# Changing a nanobody against a HEPN domain protein

The target was a SAV-6107-like HEPN domain-containing protein from Dermatophilaceae.

Target sequence: MPAATTFDLLDRARSTLVRAHRSSTTNDRYIEAHLAALRSAAAVVSARAPRQVGRSHAPMRDTWTTLATLTPELTEWADYFALCGARRGALEAGEIASPREADDLLRDSETFHGLALAALGLPFETGAVDLGLAVAGRR

Starting nanobody, numbered sequentially along the chain: QLQLVESGGGLVQAGGSLRLSCTASGSSIGMGWFRQGPGKEREFVASIRRVLGRTYYVDSVKGRFTISRDNAKNTLYLQMNSLKSEDTAVYYCAAGRGDGYDGADHWGKGTRVTVSS

All structures and outcomes here were predicted by a model, and none was measured in an experiment.

## S28D+R50K+L52I+Y101P

In the starting nanobody, Arg50 formed a salt bridge with target Glu76 and lay against target Tyr80 and Leu83. Binder Leu52 rested on target Trp77, while Ser28 and Tyr101 grazed the surface.

Predicted binding was sharply reduced. The candidate could not be placed reliably, leaving no contacts to explain the loss.

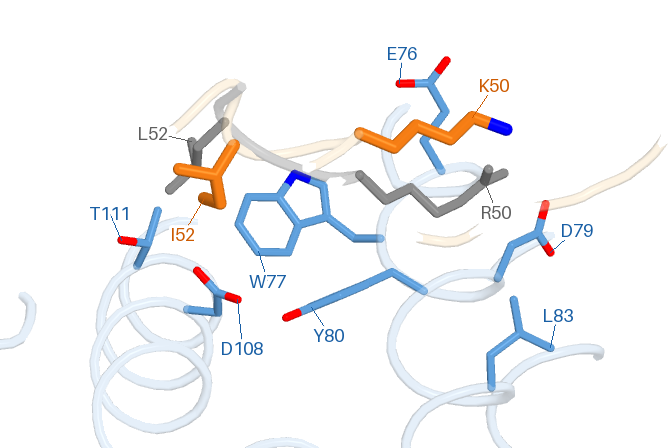
L52I and R50K near target Glu76, Trp77 and Tyr80, with old side chains gray, new ones orange and target residues blue. Only one of the repeated predictions is pictured each time, with dashes for its possible hydrogen bonds; the text counts only contacts that most of the models share.

## S27R+R49L+D99E+Y101E

Binder Arg49 hydrogen-bonded to target Tyr80 and formed salt bridges with target Asp104 and Asp108. Binder Asp99 paired with target Arg100, while Ser27 and Tyr101 made only glancing contact.

This candidate ranked far lower, with no dependable pose. Three changes altered charge, but none could be singled out.

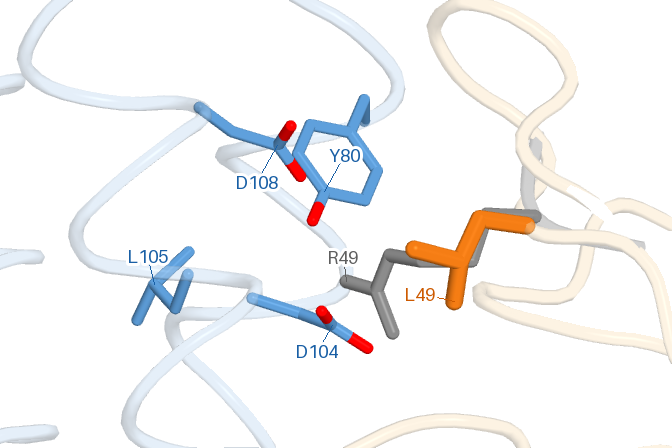
R49L overlaid on the earlier pose, near target Tyr80, Asp104 and Asp108.

## L52G+D99S+G103D

Binder Leu52 sat against target Trp77. Binder Asp99 paired with target Arg100 but also lay near the negative target Asp104, and Gly103 had no steady partner.

The modelled interaction got stronger, making this the running best. Gly52 only brushed target Trp77, Ser99 kept contact with target Arg100, and Asp103 approached the like-charged target Glu101. Relieving repulsion at position 99 may have outweighed the lost salt bridge, though no change was tested alone.

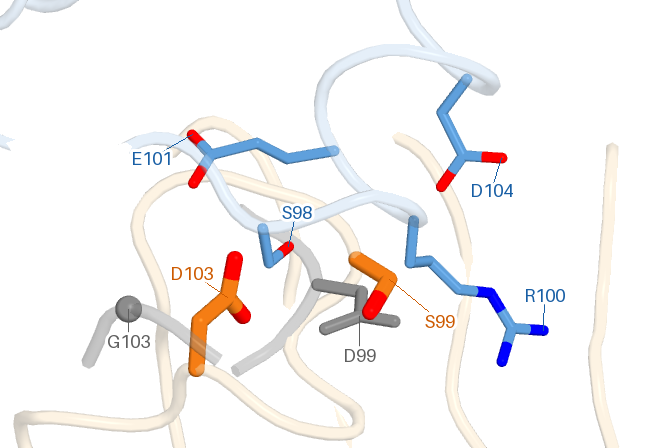
D99S and G103D near target Ser98, Arg100, Glu101 and Asp104.

## S27G+R50L+Y56F+R97Y

In the new running best, Ser27 and Arg50 leaned on target Leu83, with Arg50 also covering target Tyr80. Binder Tyr56 hydrogen-bonded to target Asp104, and Arg97 lay against target Arg87.

Together the changes were expected to hurt badly. No trustworthy pose emerged to show why.

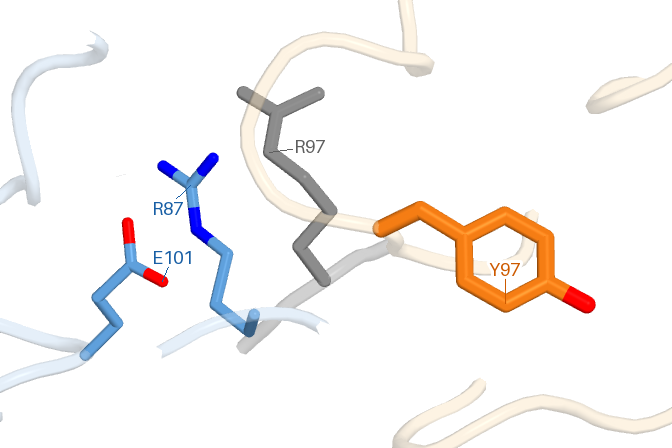
R97Y overlaid on the earlier pose, near target Arg87 and Glu101.

## R49Y+R54P+Y101R+D102L

Binder Arg49 held target Asp104 and Asp108, Arg54 lay along target Arg107, and Tyr101 rested on target Arg100. Binder Asp102 made only light contact.

Predicted binding fell steeply, and the placement became uncertain. Proline restricts the backbone and might have distorted its loop, but that is conjecture.

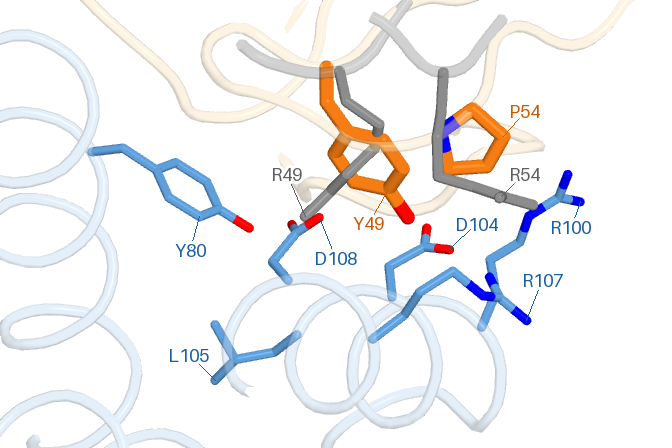
R49Y and R54P overlaid on the earlier pose, near target Tyr80, Asp104, Arg107 and Asp108.

## R97Y

Binder Arg97 pressed against target Arg87, putting two positive charges side by side.

The candidate ranked lower. Tyr97 kept that contact and binder Asp103 gained a hydrogen bond to target Ser98, but binder Ser99 lost its hold on target Arg100. Removing the repulsion apparently was not enough in this version of the loop.

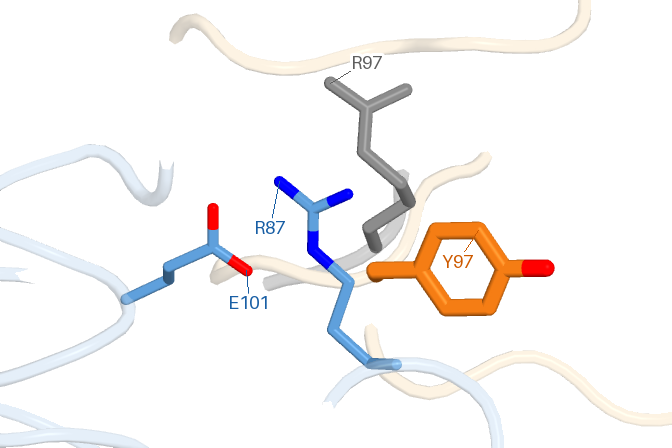
R97Y beside target Arg87 and Glu101.

## R54N+Y56V+R97Y+S99K

Binder Arg54, Arg97 and Ser99 touched target Arg107, Arg87 and Arg100, respectively, while Tyr56 hydrogen-bonded to target Asp104.

The modelled interaction got weaker. Asn54 and Val56 had no steady partners, and Tyr97 and Lys99 only skimmed the target. The shorter side chains at 54 and 56 probably could not span the gap.

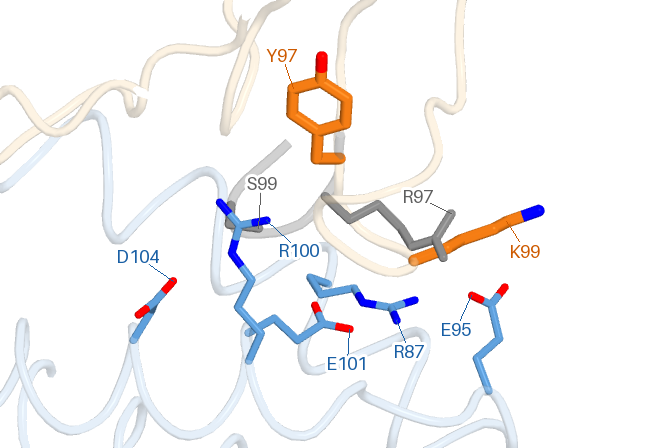
R97Y and S99K near target Arg87, Glu95, Arg100 and Glu101.

## R49K+G52F+Y56D+S99N

Binder Arg49 and Tyr56 both engaged target Asp104, Gly52 grazed target Trp77, and Ser99 met target Arg100.

This combination ranked far below the running best and lacked a reliable pose. Asp56 may have repelled target Asp104, or Phe52 may have crowded target Trp77.

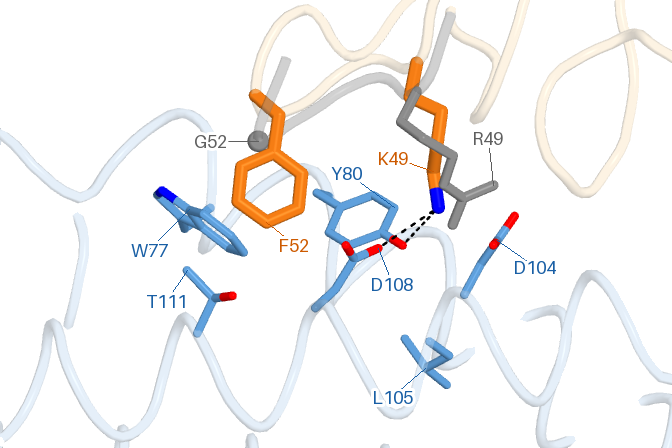
R49K and G52F near target Trp77, Tyr80, Asp104 and Asp108.

## S28R+R50I+R97Y

Binder Ser28 brushed target Leu83, Arg50 lay across target Tyr80 and Leu83, and Arg97 met target Arg87.

Predicted binding was greatly reduced, with no convincing placement. Branched isoleucine may be a poor substitute for arginine's long, flexible chain, although the other changes could share the blame.

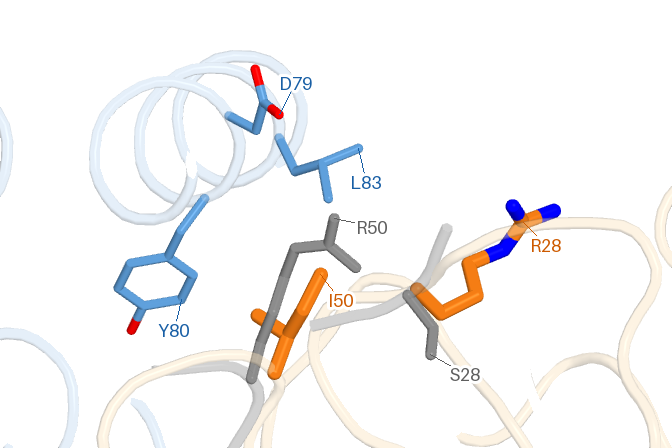
R50I and S28R near target Asp79, Tyr80 and Leu83.

## R97G+S99V+D102Y+D103G

These changes all fell in the nanobody's third binding loop. Arg97 and Ser99 touched target Arg87 and Arg100, respectively, Asp102 grazed the surface, and Asp103 sat near target Glu101.

The modelled interaction became much weaker, and the pose was unreliable. Two new glycines may have made the loop too flexible.

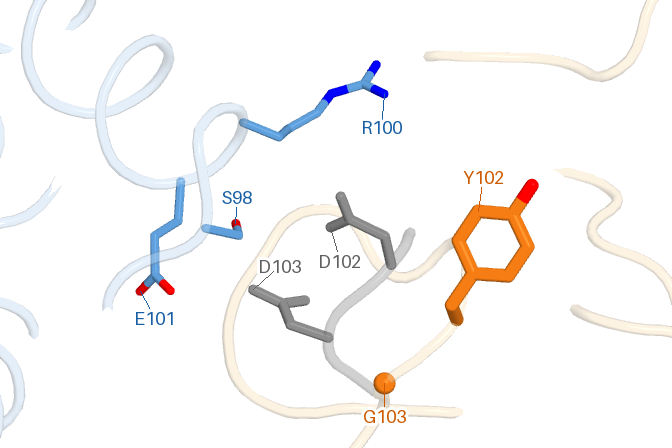
D102Y and D103G overlaid on the earlier pose, near target Ser98, Arg100 and Glu101.

## R50V+S99Y+Y101D+D102T

Binder Arg50 covered target Tyr80 and Leu83. Binder Ser99 and Tyr101 rested on target Arg100, which Asp102 touched lightly.

The set was expected to hurt. Val50 reached only target Tyr80, and binder Ile29 also lost target Leu83. Tyr99 merely grazed target Arg100, while Asp101 and Thr102 had no steady partners. Thinner contact at both patches likely explains the decline.

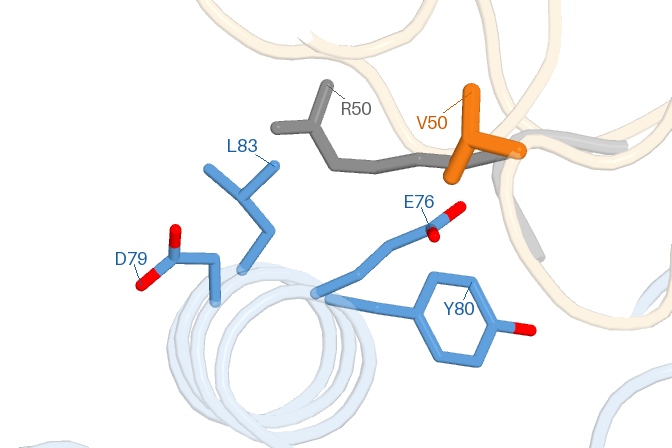
R50V near target Glu76, Tyr80 and Leu83.

## R49E

This change reversed the charge of binder Arg49, the partner of target Tyr80, Asp104 and Asp108.

Predicted binding was reduced. The nanobody adopted a different pose, with Glu49 just reaching target His57. Repulsion from the two target aspartates plausibly disfavored the original arrangement.

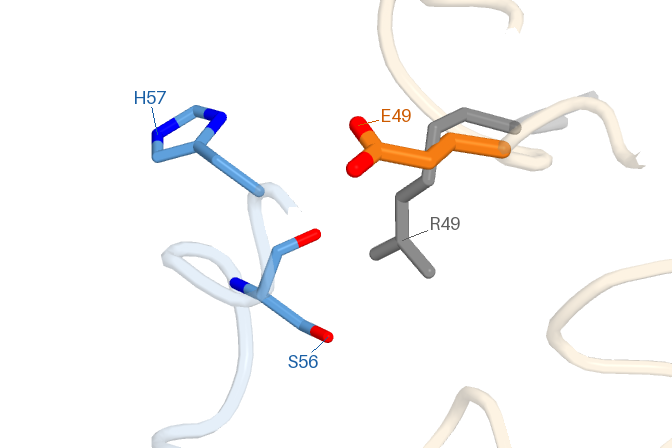
R49E near target Ser56 and His57, with the old binder overlaid on the new pose.

## V51I+R54K+Y56W

Binder Val51 nestled among target Glu76, Trp77 and Tyr80. Binder Arg54 lay along target Arg107, and Tyr56 hydrogen-bonded to target Asp104.

The candidate ranked far lower and could not be placed with confidence. Each change preserved its chemical class, so size or shape may have been the problem.

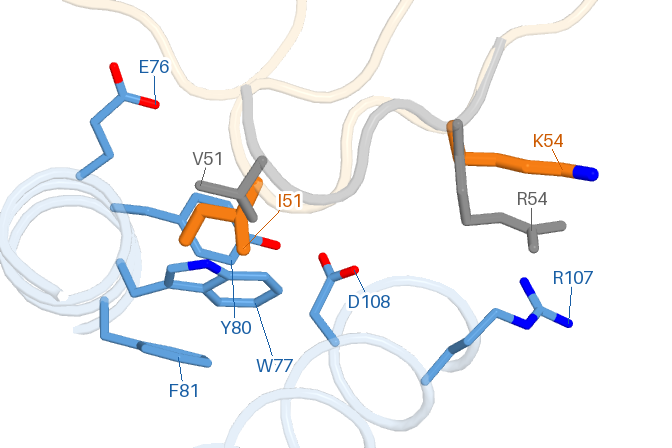
V51I and R54K overlaid on the earlier pose, near target Glu76, Trp77, Tyr80 and Arg107.

## S28T+G30A+R97Y+D105E

Binder Ser28 brushed target Leu83, and Arg97 pressed against target Arg87. Binder Gly30 and Asp105 had no steady target contact.

Predicted binding improved, and this became the running best. Tyr97 lay against both target Arg87 and Glu101, while the other three new residues added no contacts themselves. Elsewhere in the binder, Arg54 gained a salt bridge to target Asp108, Ser99 a hydrogen bond to target Asp104, and Asp103 one to target Ser98.

Because R97Y alone had ranked lower, at least one companion change mattered, perhaps by adjusting how the loops sat.

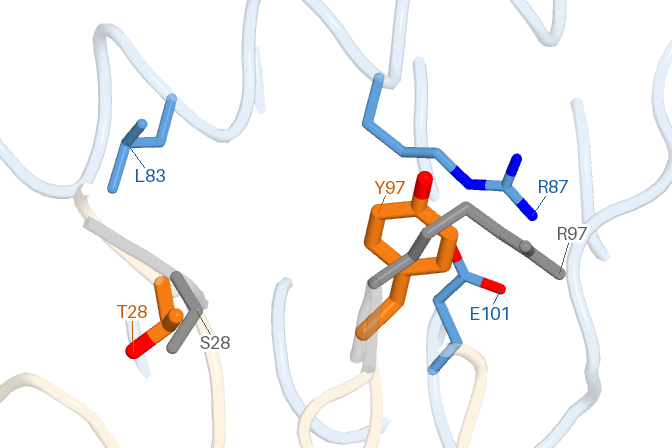
R97Y and S28T near target Leu83, Arg87 and Glu101.

## G96L

Binder Gly96, at the base of the third binding loop, had no steady contact with the target.

Leucine strengthened the modelled interaction and was carried into the running best. It found no target partner either, but binder Ile29 gained contact with target Tyr80. The benefit was probably indirect, through a stiffer loop or better packing within the nanobody.

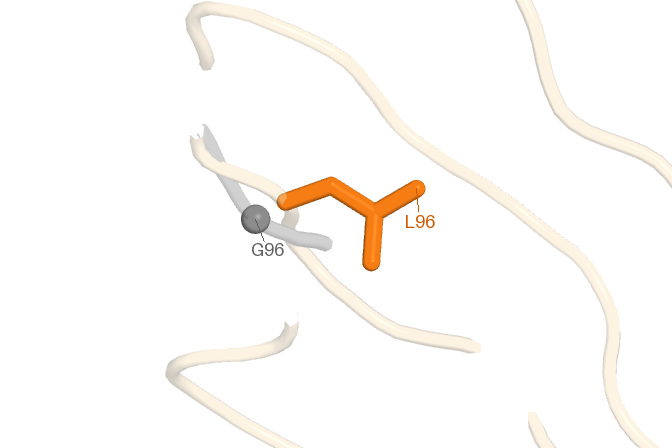
G96L, with no target residue close enough to be drawn.

## R49I

Binder Arg49 still hydrogen-bonded to target Tyr80 and paired with target Asp104 and Asp108.

Predicted binding was essentially unchanged, so the running best kept arginine. Ile49 rested against target Tyr80 while binder Ile29 lost that contact, and binder Asp103 moved near the like-charged target Asp104. The salt bridges from position 49 thus seemed dispensable here, perhaps because nonpolar contact compensated and binder Arg54 also engaged those aspartates.

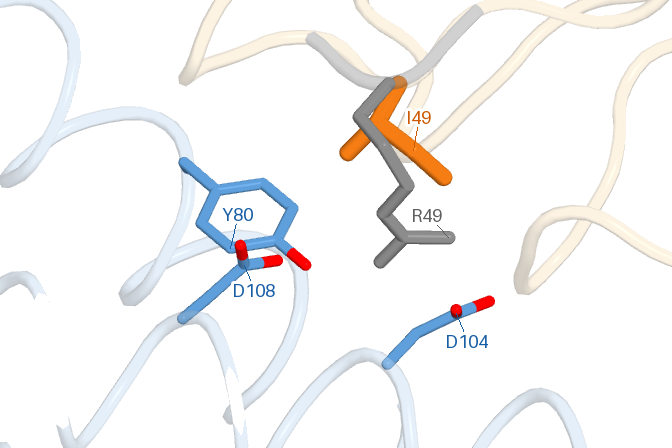
R49I near target Tyr80, Asp104 and Asp108.

## R49Y+R54H+G98H

Binder Arg49 and Arg54 each formed salt bridges with target Asp104 and Asp108, while Gly98 skimmed target Glu101 and Asp104.

The candidate ranked far lower, without a dependable pose. Losing both arginines may have left the acidic patch unpartnered, though added bulk at 98 could also have interfered.

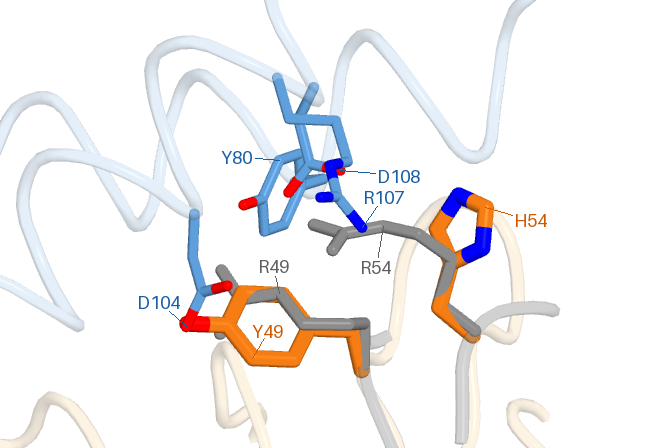
R49Y and R54H overlaid on the earlier pose, near target Tyr80, Asp104, Arg107 and Asp108.

## G52L+Y97G+G100A

Binder Tyr97 lay against target Arg87 and Glu101. Binder Gly52 and Gly100 grazed target Trp77 and Arg100, respectively.

The modelled interaction got much weaker. Leu52 reached target Trp77 and Thr111, but Gly97 kept only faint contact and Ala100 had no steady partner. Binder Arg50 lost target Leu83, Val51 lost target Glu76, and Ser99 lost its backbone hydrogen bond to target Asp104. One local gain seems to have been outweighed by loosening across the interface.

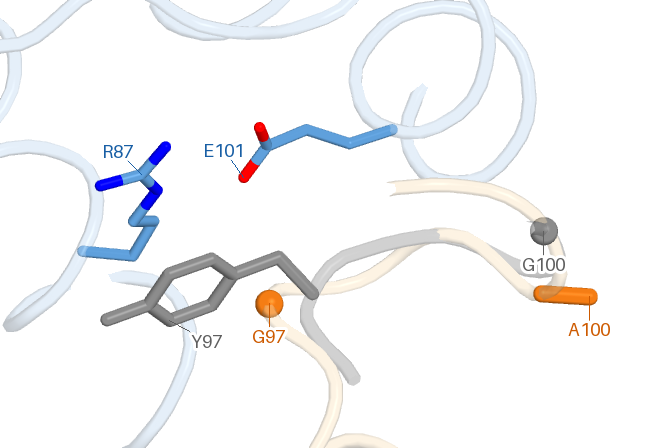
Y97G and G100A near target Arg87 and Glu101.

## The final design: S28T+G30A+L52G+G96L+R97Y+D99S+G103D+D105E

The overall best was the candidate that added G96L. It ranked far higher than the start, and its interface was predicted with confidence.

Final sequence: QLQLVESGGGLVQAGGSLRLSCTASGSTIAMGWFRQGPGKEREFVASIRRVGGRTYYVDSVKGRFTISRDNAKNTLYLQMNSLKSEDTAVYYCAALYGSGYDDAEHWGKGTRVTVSS

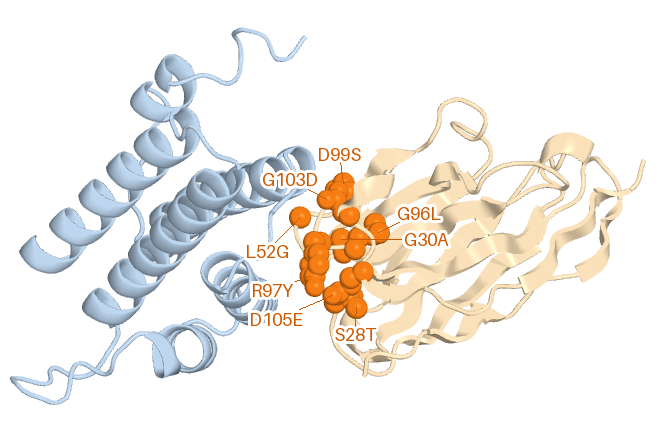
The final complex, with the target pale blue, the binder pale orange and side chains that differ from the start as orange spheres.

## What this target wants from a binder

The predictions favor close packing on the target helix carrying Trp77, Tyr80, Leu83 and Cys84. Binder Ser27, nonpolar Ile29 and Val51, and long Arg50 supplied it, while Asn71 hydrogen-bonded to target Glu76. Every candidate that replaced Arg50 or enlarged Val51 or Gly52 ranked lower, though always alongside other changes.

At target Asp104 and Asp108, the predictions favor positive charge and hydrogen bonding, provided by binder Arg49, Arg54 and the small, neutral Ser99. Nearby, binder Tyr56 hydrogen-bonded to target Arg107. Position 49 tolerated isoleucine in the final design, but the predictions argue against an acid there or replacing both arginines together.

In the third binding loop, they favor aromatic Tyr97 against target Arg87 and Glu101, though only with supporting changes, and leucine over glycine at 96. Binder Asp103 added a hydrogen bond to target Ser98. Stripping side chains from this loop looks best avoided, and binder residues that make no target contact can still improve predicted binding.